Reading the interface between a minibinder and an Amaricoccus OmpA family protein

We begin with a helical minibinder of 91 residues, which rests mainly on its fourth helix, with help from its first, against an OmpA family protein from Amaricoccus. The target sequence may represent just one domain. All the structures and binding effects we discuss come from computation, and none from measurement.

The target sequence: ACKPRRRRLARAPIAFAPGSAELAAESGAVLDEVATALGACPDVALEIGGHTDSEGSESGNQQLSQRRAEAVLAALRERGLALPQATARGYGESRPVADNGTAEGRAQNRRIAFSPLQAEGDEEGSGDGPQ

The starting binder: SLFERLINSFSDPFIRRKLLELKRKIQKVYREARKTGDARRGVREARRLVEEFLREMKEYLKGMKKGVDIIAIMRYFLDNVIDDIQDELEQ

On the binder's fourth helix, Ala72, Ile73, Tyr76 and Phe77 cover a largely nonpolar patch formed by the target's Pro13, Ala29 and Val30. Salt bridges surround it, linking binder Arg5 to target Glu33, binder Lys66 to target Glu26, and binder Asp84 to target Arg5 and Arg8. Each mutant is made from the best design so far and compared with it.

What V68A, I73V and D84Q together produce is far weaker predicted binding, with no reliable pose. In the starting design, binder Val68 touches target Ala107, and binder Ile73 lies against target Pro13, Glu26 and Val30. Both are shortened here, while the charge at position 84 is neutralized. Lost packing or lost attraction could each be responsible.

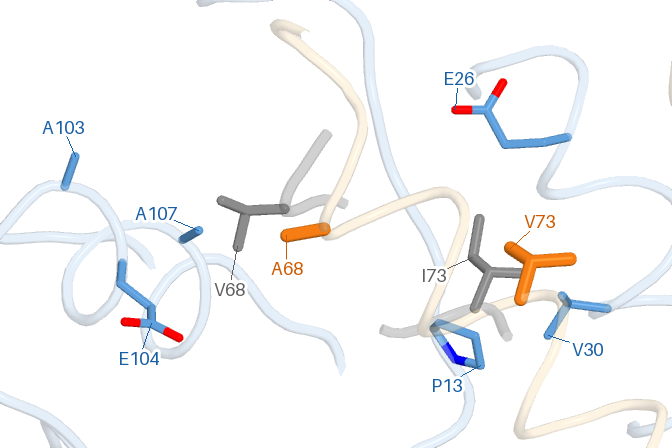
I73V and V68A near target Pro13, Glu26, Val30 and Ala107, with old side chains in gray, new ones in orange and target residues in blue. Throughout, dashed lines are the polar contacts of just the one model drawn; the text follows the consensus of the predictions, so the two can differ.

We check K58P, Y76S, N80E and D84E computationally, and the set looks like a large downgrade, with no dependable placement on the target. Serine cannot cover the surface that binder Tyr76 spans, from target Arg8 across Pro13 to Glu33. Proline may also disturb the binder's third helix, so we cannot blame any one mutation.

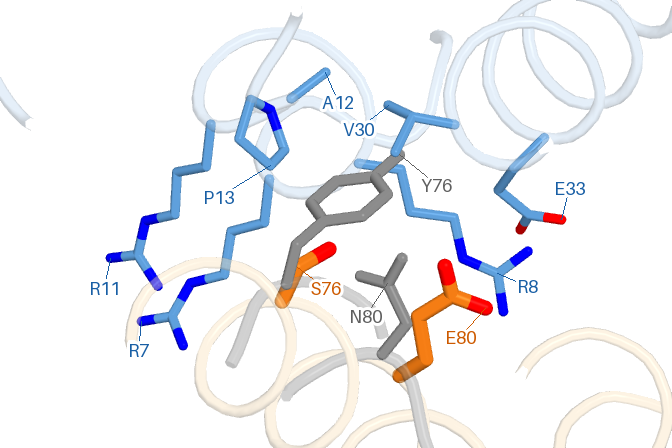
Y76S and N80E laid onto the earlier design's pose, near target Arg8, Pro13, Val30 and Glu33.

Next we assess I73W, and its predicted binding is weaker than that of the best design so far. The binder's isoleucine fits between target Pro13, Glu26 and Val30, whereas the tryptophan mutant finds no convincing pose. The large, rigid ring probably suits this space poorly.

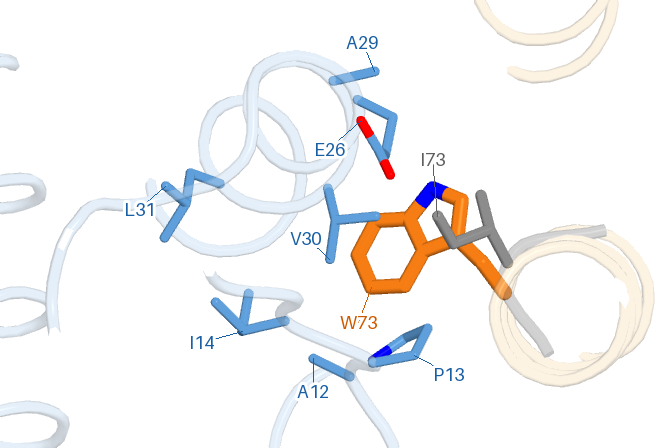
I73W laid onto the earlier design's pose, among target Pro13, Glu26, Ala29 and Val30.

Combining R5N, K66Y and V68N gives much weaker modelled binding and leaves the pose uncertain. The binder gives up the positive charges that pair with target Glu33 and Glu26, and puts a polar amide where valine meets target Ala107. These costs may add up, but we cannot separate them.

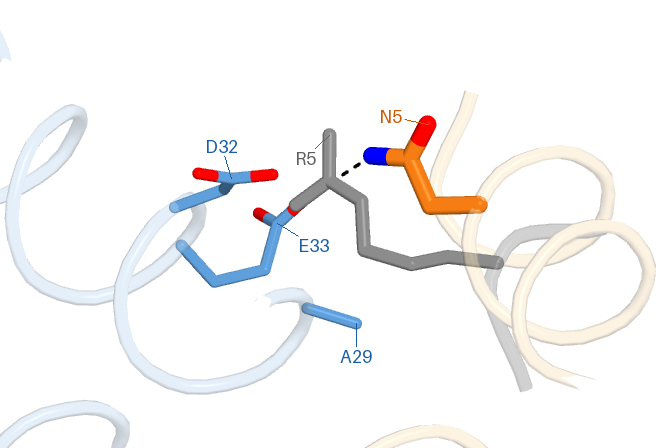
R5N beside target Ala29, Asp32 and Glu33.

Run through the calculation, L2M, A72Y and F77H look like a major step down, again without a trustworthy pose. Binder Ala72 sits against target Pro13, where tyrosine may be too bulky. Histidine at 77 brings polarity to target Ala29 and Val30, and methionine replaces the leucine touching target Glu33. Any of these could contribute.

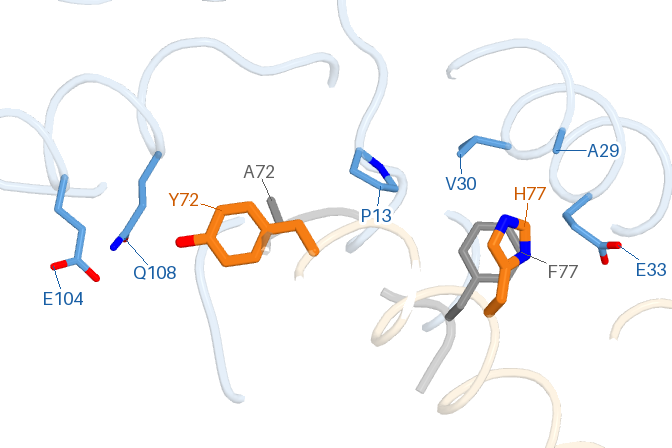
F77H and A72Y near target Pro13, Ala29, Val30 and Glu33.

For the mutant with D69E, Y76F, D83E and D84M, computed binding is far below that of the best design so far. Binder Asp69 and Asp83 only graze the target at this stage. Phenylalanine lacks the hydroxyl with which Tyr76 can hydrogen-bond to the backbone of target Arg8, and methionine cannot form Asp84's salt bridges. With no credible pose, the cause stays open.

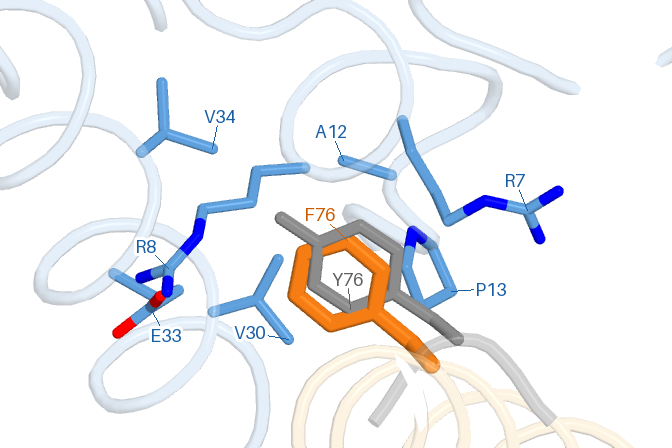
Y76F among target Arg8, Ala12, Pro13, Val30 and Glu33.

What R5K and Y76W produce is tighter predicted binding. Binder Lys5 keeps the salt bridge to target Glu33. Trp76 covers much of the tyrosine's old surface, reaches target Val34, and hydrogen-bonds to the backbone of target Ala10 in place of Arg8. Binder Asn80 also gains a hydrogen bond to target Arg8. A broader ring that still donates a hydrogen bond is an appealing explanation, though neither mutation is tested alone. Both carry forward.

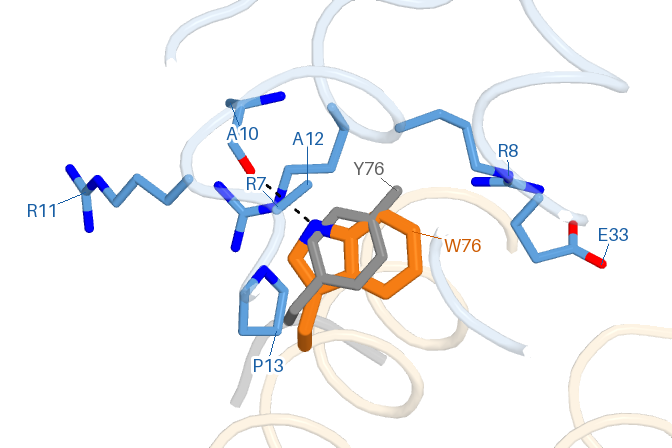
Y76W near target Arg8, Ala10, Ala12, Pro13 and Glu33.

We check D84R alone, and it looks like a large loss in predicted binding. Binder Asp84 pairs with target Arg5 and Arg8, while the arginine loses those bridges and only brushes target Glu33. A new salt bridge from binder Asp69 to target Arg110 does not make up for it. In this background, the reversal seems to surrender useful attraction without finding a firm partner.

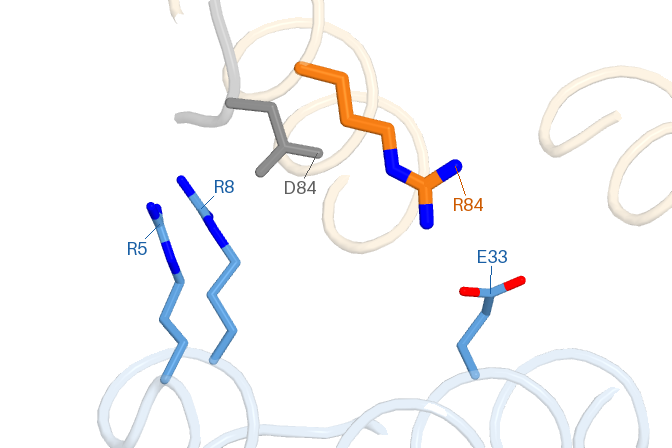
D84R with target Arg5, Arg8 and Glu33.

With D84T, modelled binding is weaker than that of the best design so far. Threonine, short and neutral, makes only a glancing contact with target Arg6. The aspartate's salt bridges disappear, as does the hydrogen bond from binder Asn80 to target Arg8. Here too, position 84 appears to miss having a charged partner.

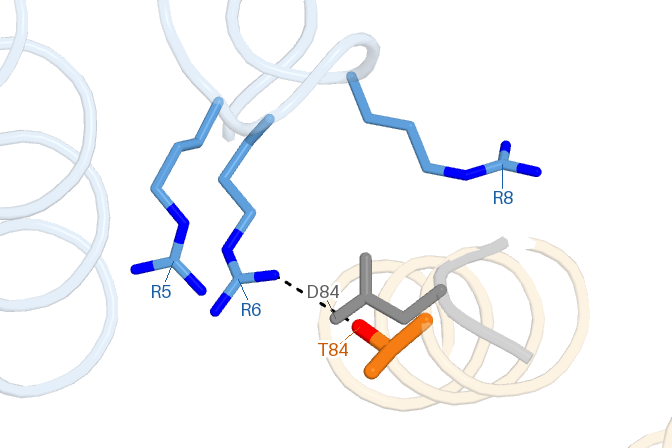
D84T near target Arg5, Arg6 and Arg8.

K66Y by itself produces weaker predicted binding. Lys66, in a binder loop, lies against target Glu26 and forms a salt bridge with it, while tyrosine rests on target Ala24 instead. The contacts do not tell us whether the cost comes from leaving Glu26 or from accommodating an aromatic ring.

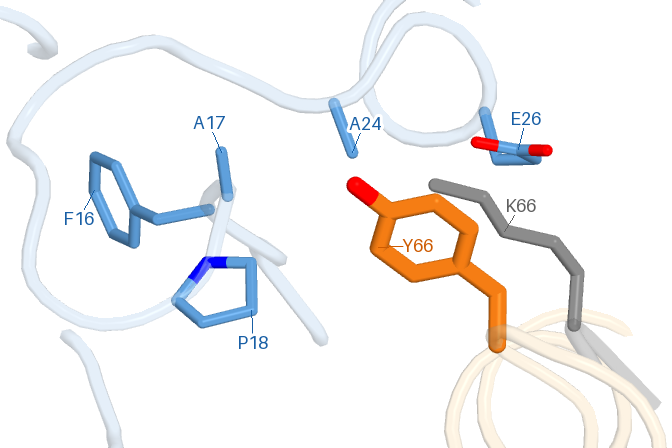
K66Y near target Pro18, Ala24 and Glu26.

We model K5R, R41K and K66E together, and they look like an upgrade. The restored binder Arg5 keeps the bridge to target Glu33 and adds hydrogen bonds to target Thr36 and the backbone of Asp32. Position 41 has no steady target contact with either side chain. Binder Glu66 hardly meets target Glu26, so that salt bridge is evidently dispensable here. Binder Trp76 moves its hydrogen bond to the backbone of target Arg8. Arginine's extra bonds may explain the gain, though they are not isolated, and we keep the whole set.

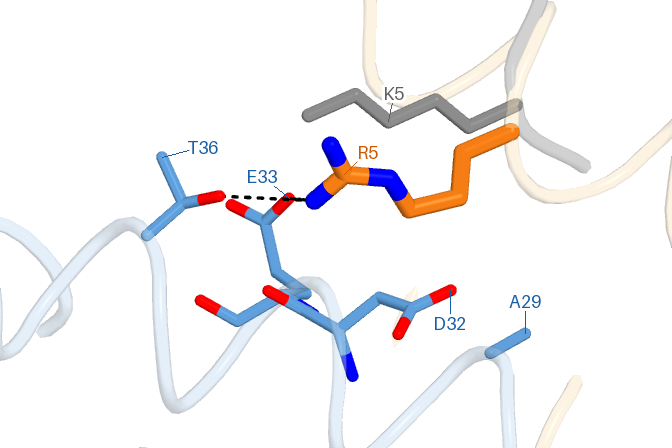
K5R beside target Ala29, Asp32, Glu33 and Thr36.

For L2Q with D83Q, predicted binding is far weaker than that of the best design so far. By now, binder Asp83 forms salt bridges with target Arg7 and Arg8, whereas glutamine merely rests against Arg7. Binder Leu2 lies on target Arg6 and Glu33, and its polar replacement scarcely engages the target. Lost charge pairing and lost packing are both plausible causes.

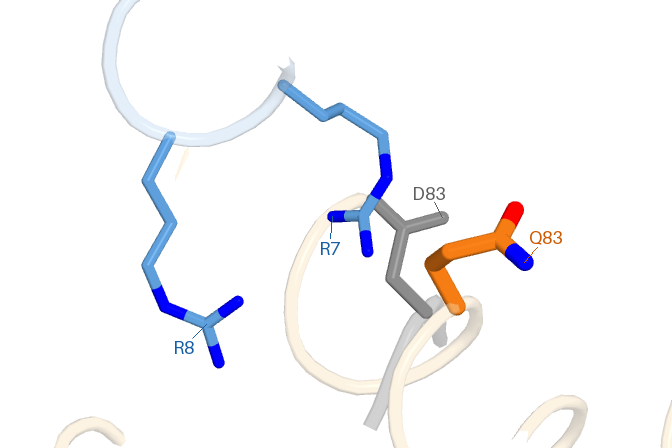
D83Q beside target Arg7 and Arg8.

What S9G, D69E, F77V and D84R produce together is tighter computed binding. Binder Gly9, like the serine before it, touches the target only lightly. Binder Asp69 sits unfavorably near target Glu26, whereas the longer Glu69 forms a salt bridge with target Arg110. Val77 keeps the binder's contact with target Ala29 and Val30 but no longer touches Glu33. Binder Arg84 trades the aspartate's current bridge to target Arg6 for one to Glu33, and binder Arg5 shifts from Glu33 to target Asp32.

Notice that D84R, costly on its own earlier, now has a partner. Perhaps the smaller Val77 opens the way to Glu33, but no mutant tests that idea. All four mutations carry forward.

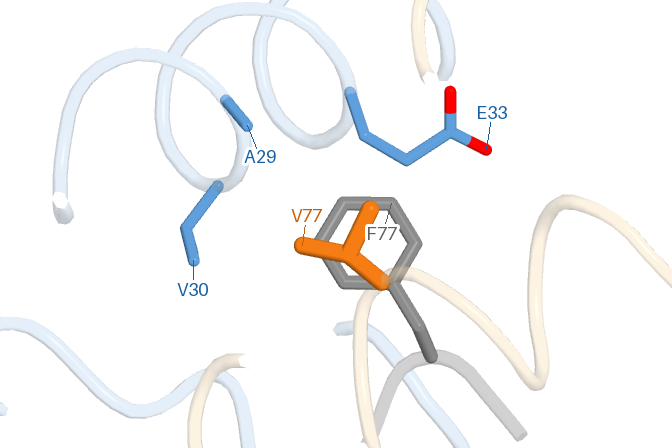
F77V against target Ala29, Val30 and Glu33.

We check L2H with N80Q, and the pair looks like a downgrade in predicted binding. Binder His2 gains a hydrogen bond to target Glu33 and touches Asp32, but loses the leucine's contact with target Ala29. Binder Gln80 rests on Glu33 just as the asparagine does. Nonpolar packing at position 2 may be worth more than the new bond, although the longer residue at 80 could share the blame.

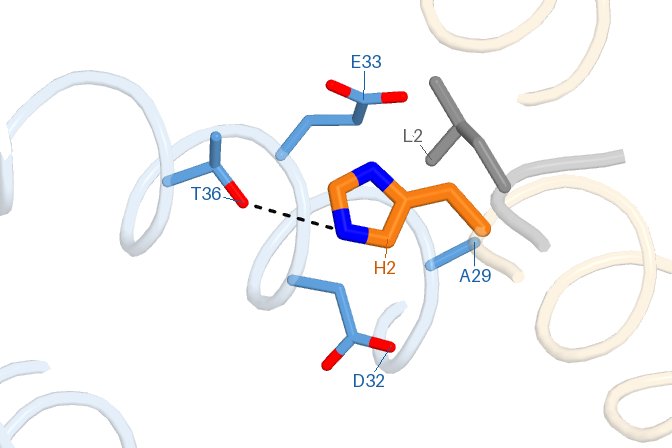
L2H near target Ala29, Asp32, Glu33 and Thr36.

Assessed alone, I73M has far weaker predicted binding than the best design so far. Methionine meets the same target residues as isoleucine, namely Pro13, Glu26 and Val30, so the contacts do not explain the drop. Taken with the tryptophan result, it suggests that this site prefers isoleucine's compact, branched shape.

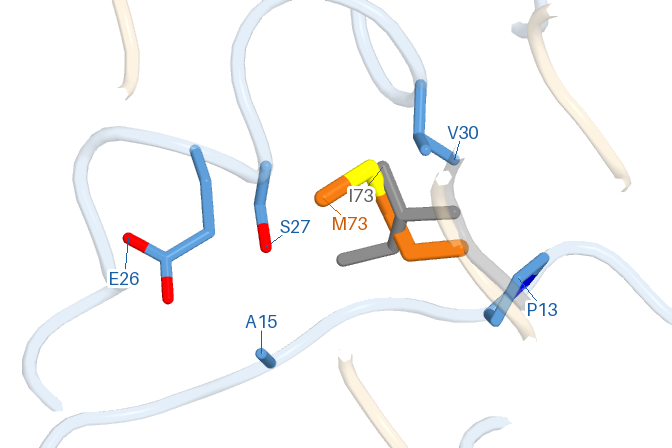
I73M among target Pro13, Glu26 and Val30.

V68F produces tighter modelled binding. At this point binder Val68 has no lasting contact with the target, while phenylalanine reaches Ala103, Glu104 and Ala107 on a target helix. Binder Glu69 also comes to rest on target Ala15. The small alanines probably offer the ring an accessible nonpolar surface. This mutation is tested alone, so it earns the credit, and we keep it.

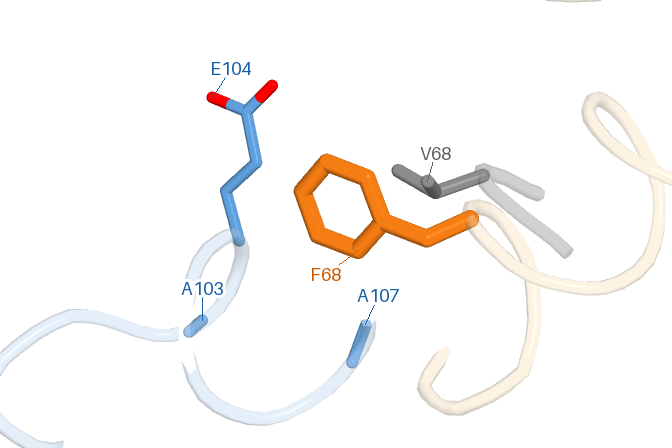
V68F against target Ala103, Glu104 and Ala107.

We check A46M, M74L and D79E computationally, and the result looks like a wash. Binder positions 46 and 74 stay clear of steady target contact, and Glu79 reproduces the aspartate's packing and salt bridge with target Arg8. The interface changes little, and these mutations are left behind.

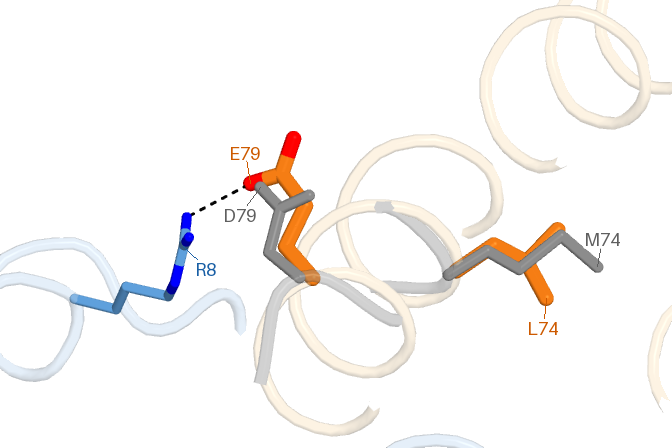
D79E and M74L, with target Arg8.

The best design overall is therefore the V68F mutant, with a confidently modelled interface and predicted binding far stronger than at the start. It carries S9G, R41K, K66E, V68F, D69E, Y76W, F77V and D84R, and position 5 is back to arginine.

Its sequence: SLFERLINGFSDPFIRRKLLELKRKIQKVYREARKTGDARKGVREARRLVEEFLREMKEYLKGMKEGFEIIAIMRWVLDNVIDRIQDELEQ

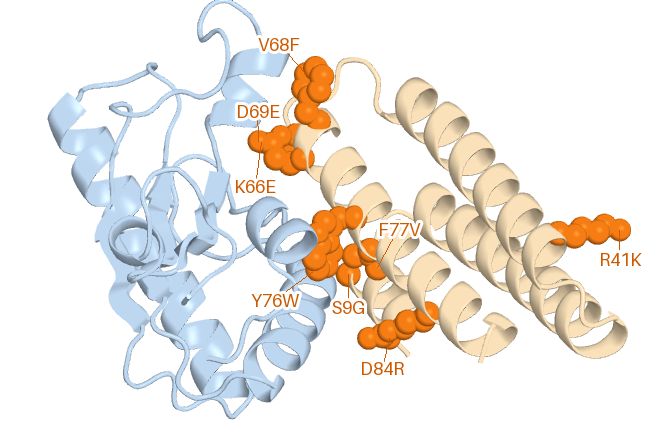
The whole final complex, with the target in pale blue, the binder in pale orange and the side chains that differ from the start as orange spheres.

So what does this target want from a binder? The predictions favor a nonpolar center on the fourth helix. That means a small Ala72 on target Pro13, a branched Ile73 between target Pro13, Glu26 and Val30, and Trp76 spanning that patch while hydrogen-bonding to the backbone of target Arg8. Valine suffices at 77, over target Ala29, and Phe68 extends the interface to target Ala103 and Ala107. On the first helix, they lean toward leucine at 2, with Gly9 making a backbone hydrogen bond to target Glu26.

Around that center, the predictions favor charges with partners in reach: acids at binder 79 and 83 for target Arg8, Glu69 for target Arg110, and arginines at binder 5 and 84 for target Asp32 and Glu33. They disfavor tryptophan or methionine at 73, tyrosine at 66, and removing the acid at 84 without supplying a new pairing. The evidence is most direct for positions 66, 68, 73 and 84, where mutations are tested singly; the other preferences rest on combined mutants and modelled contacts.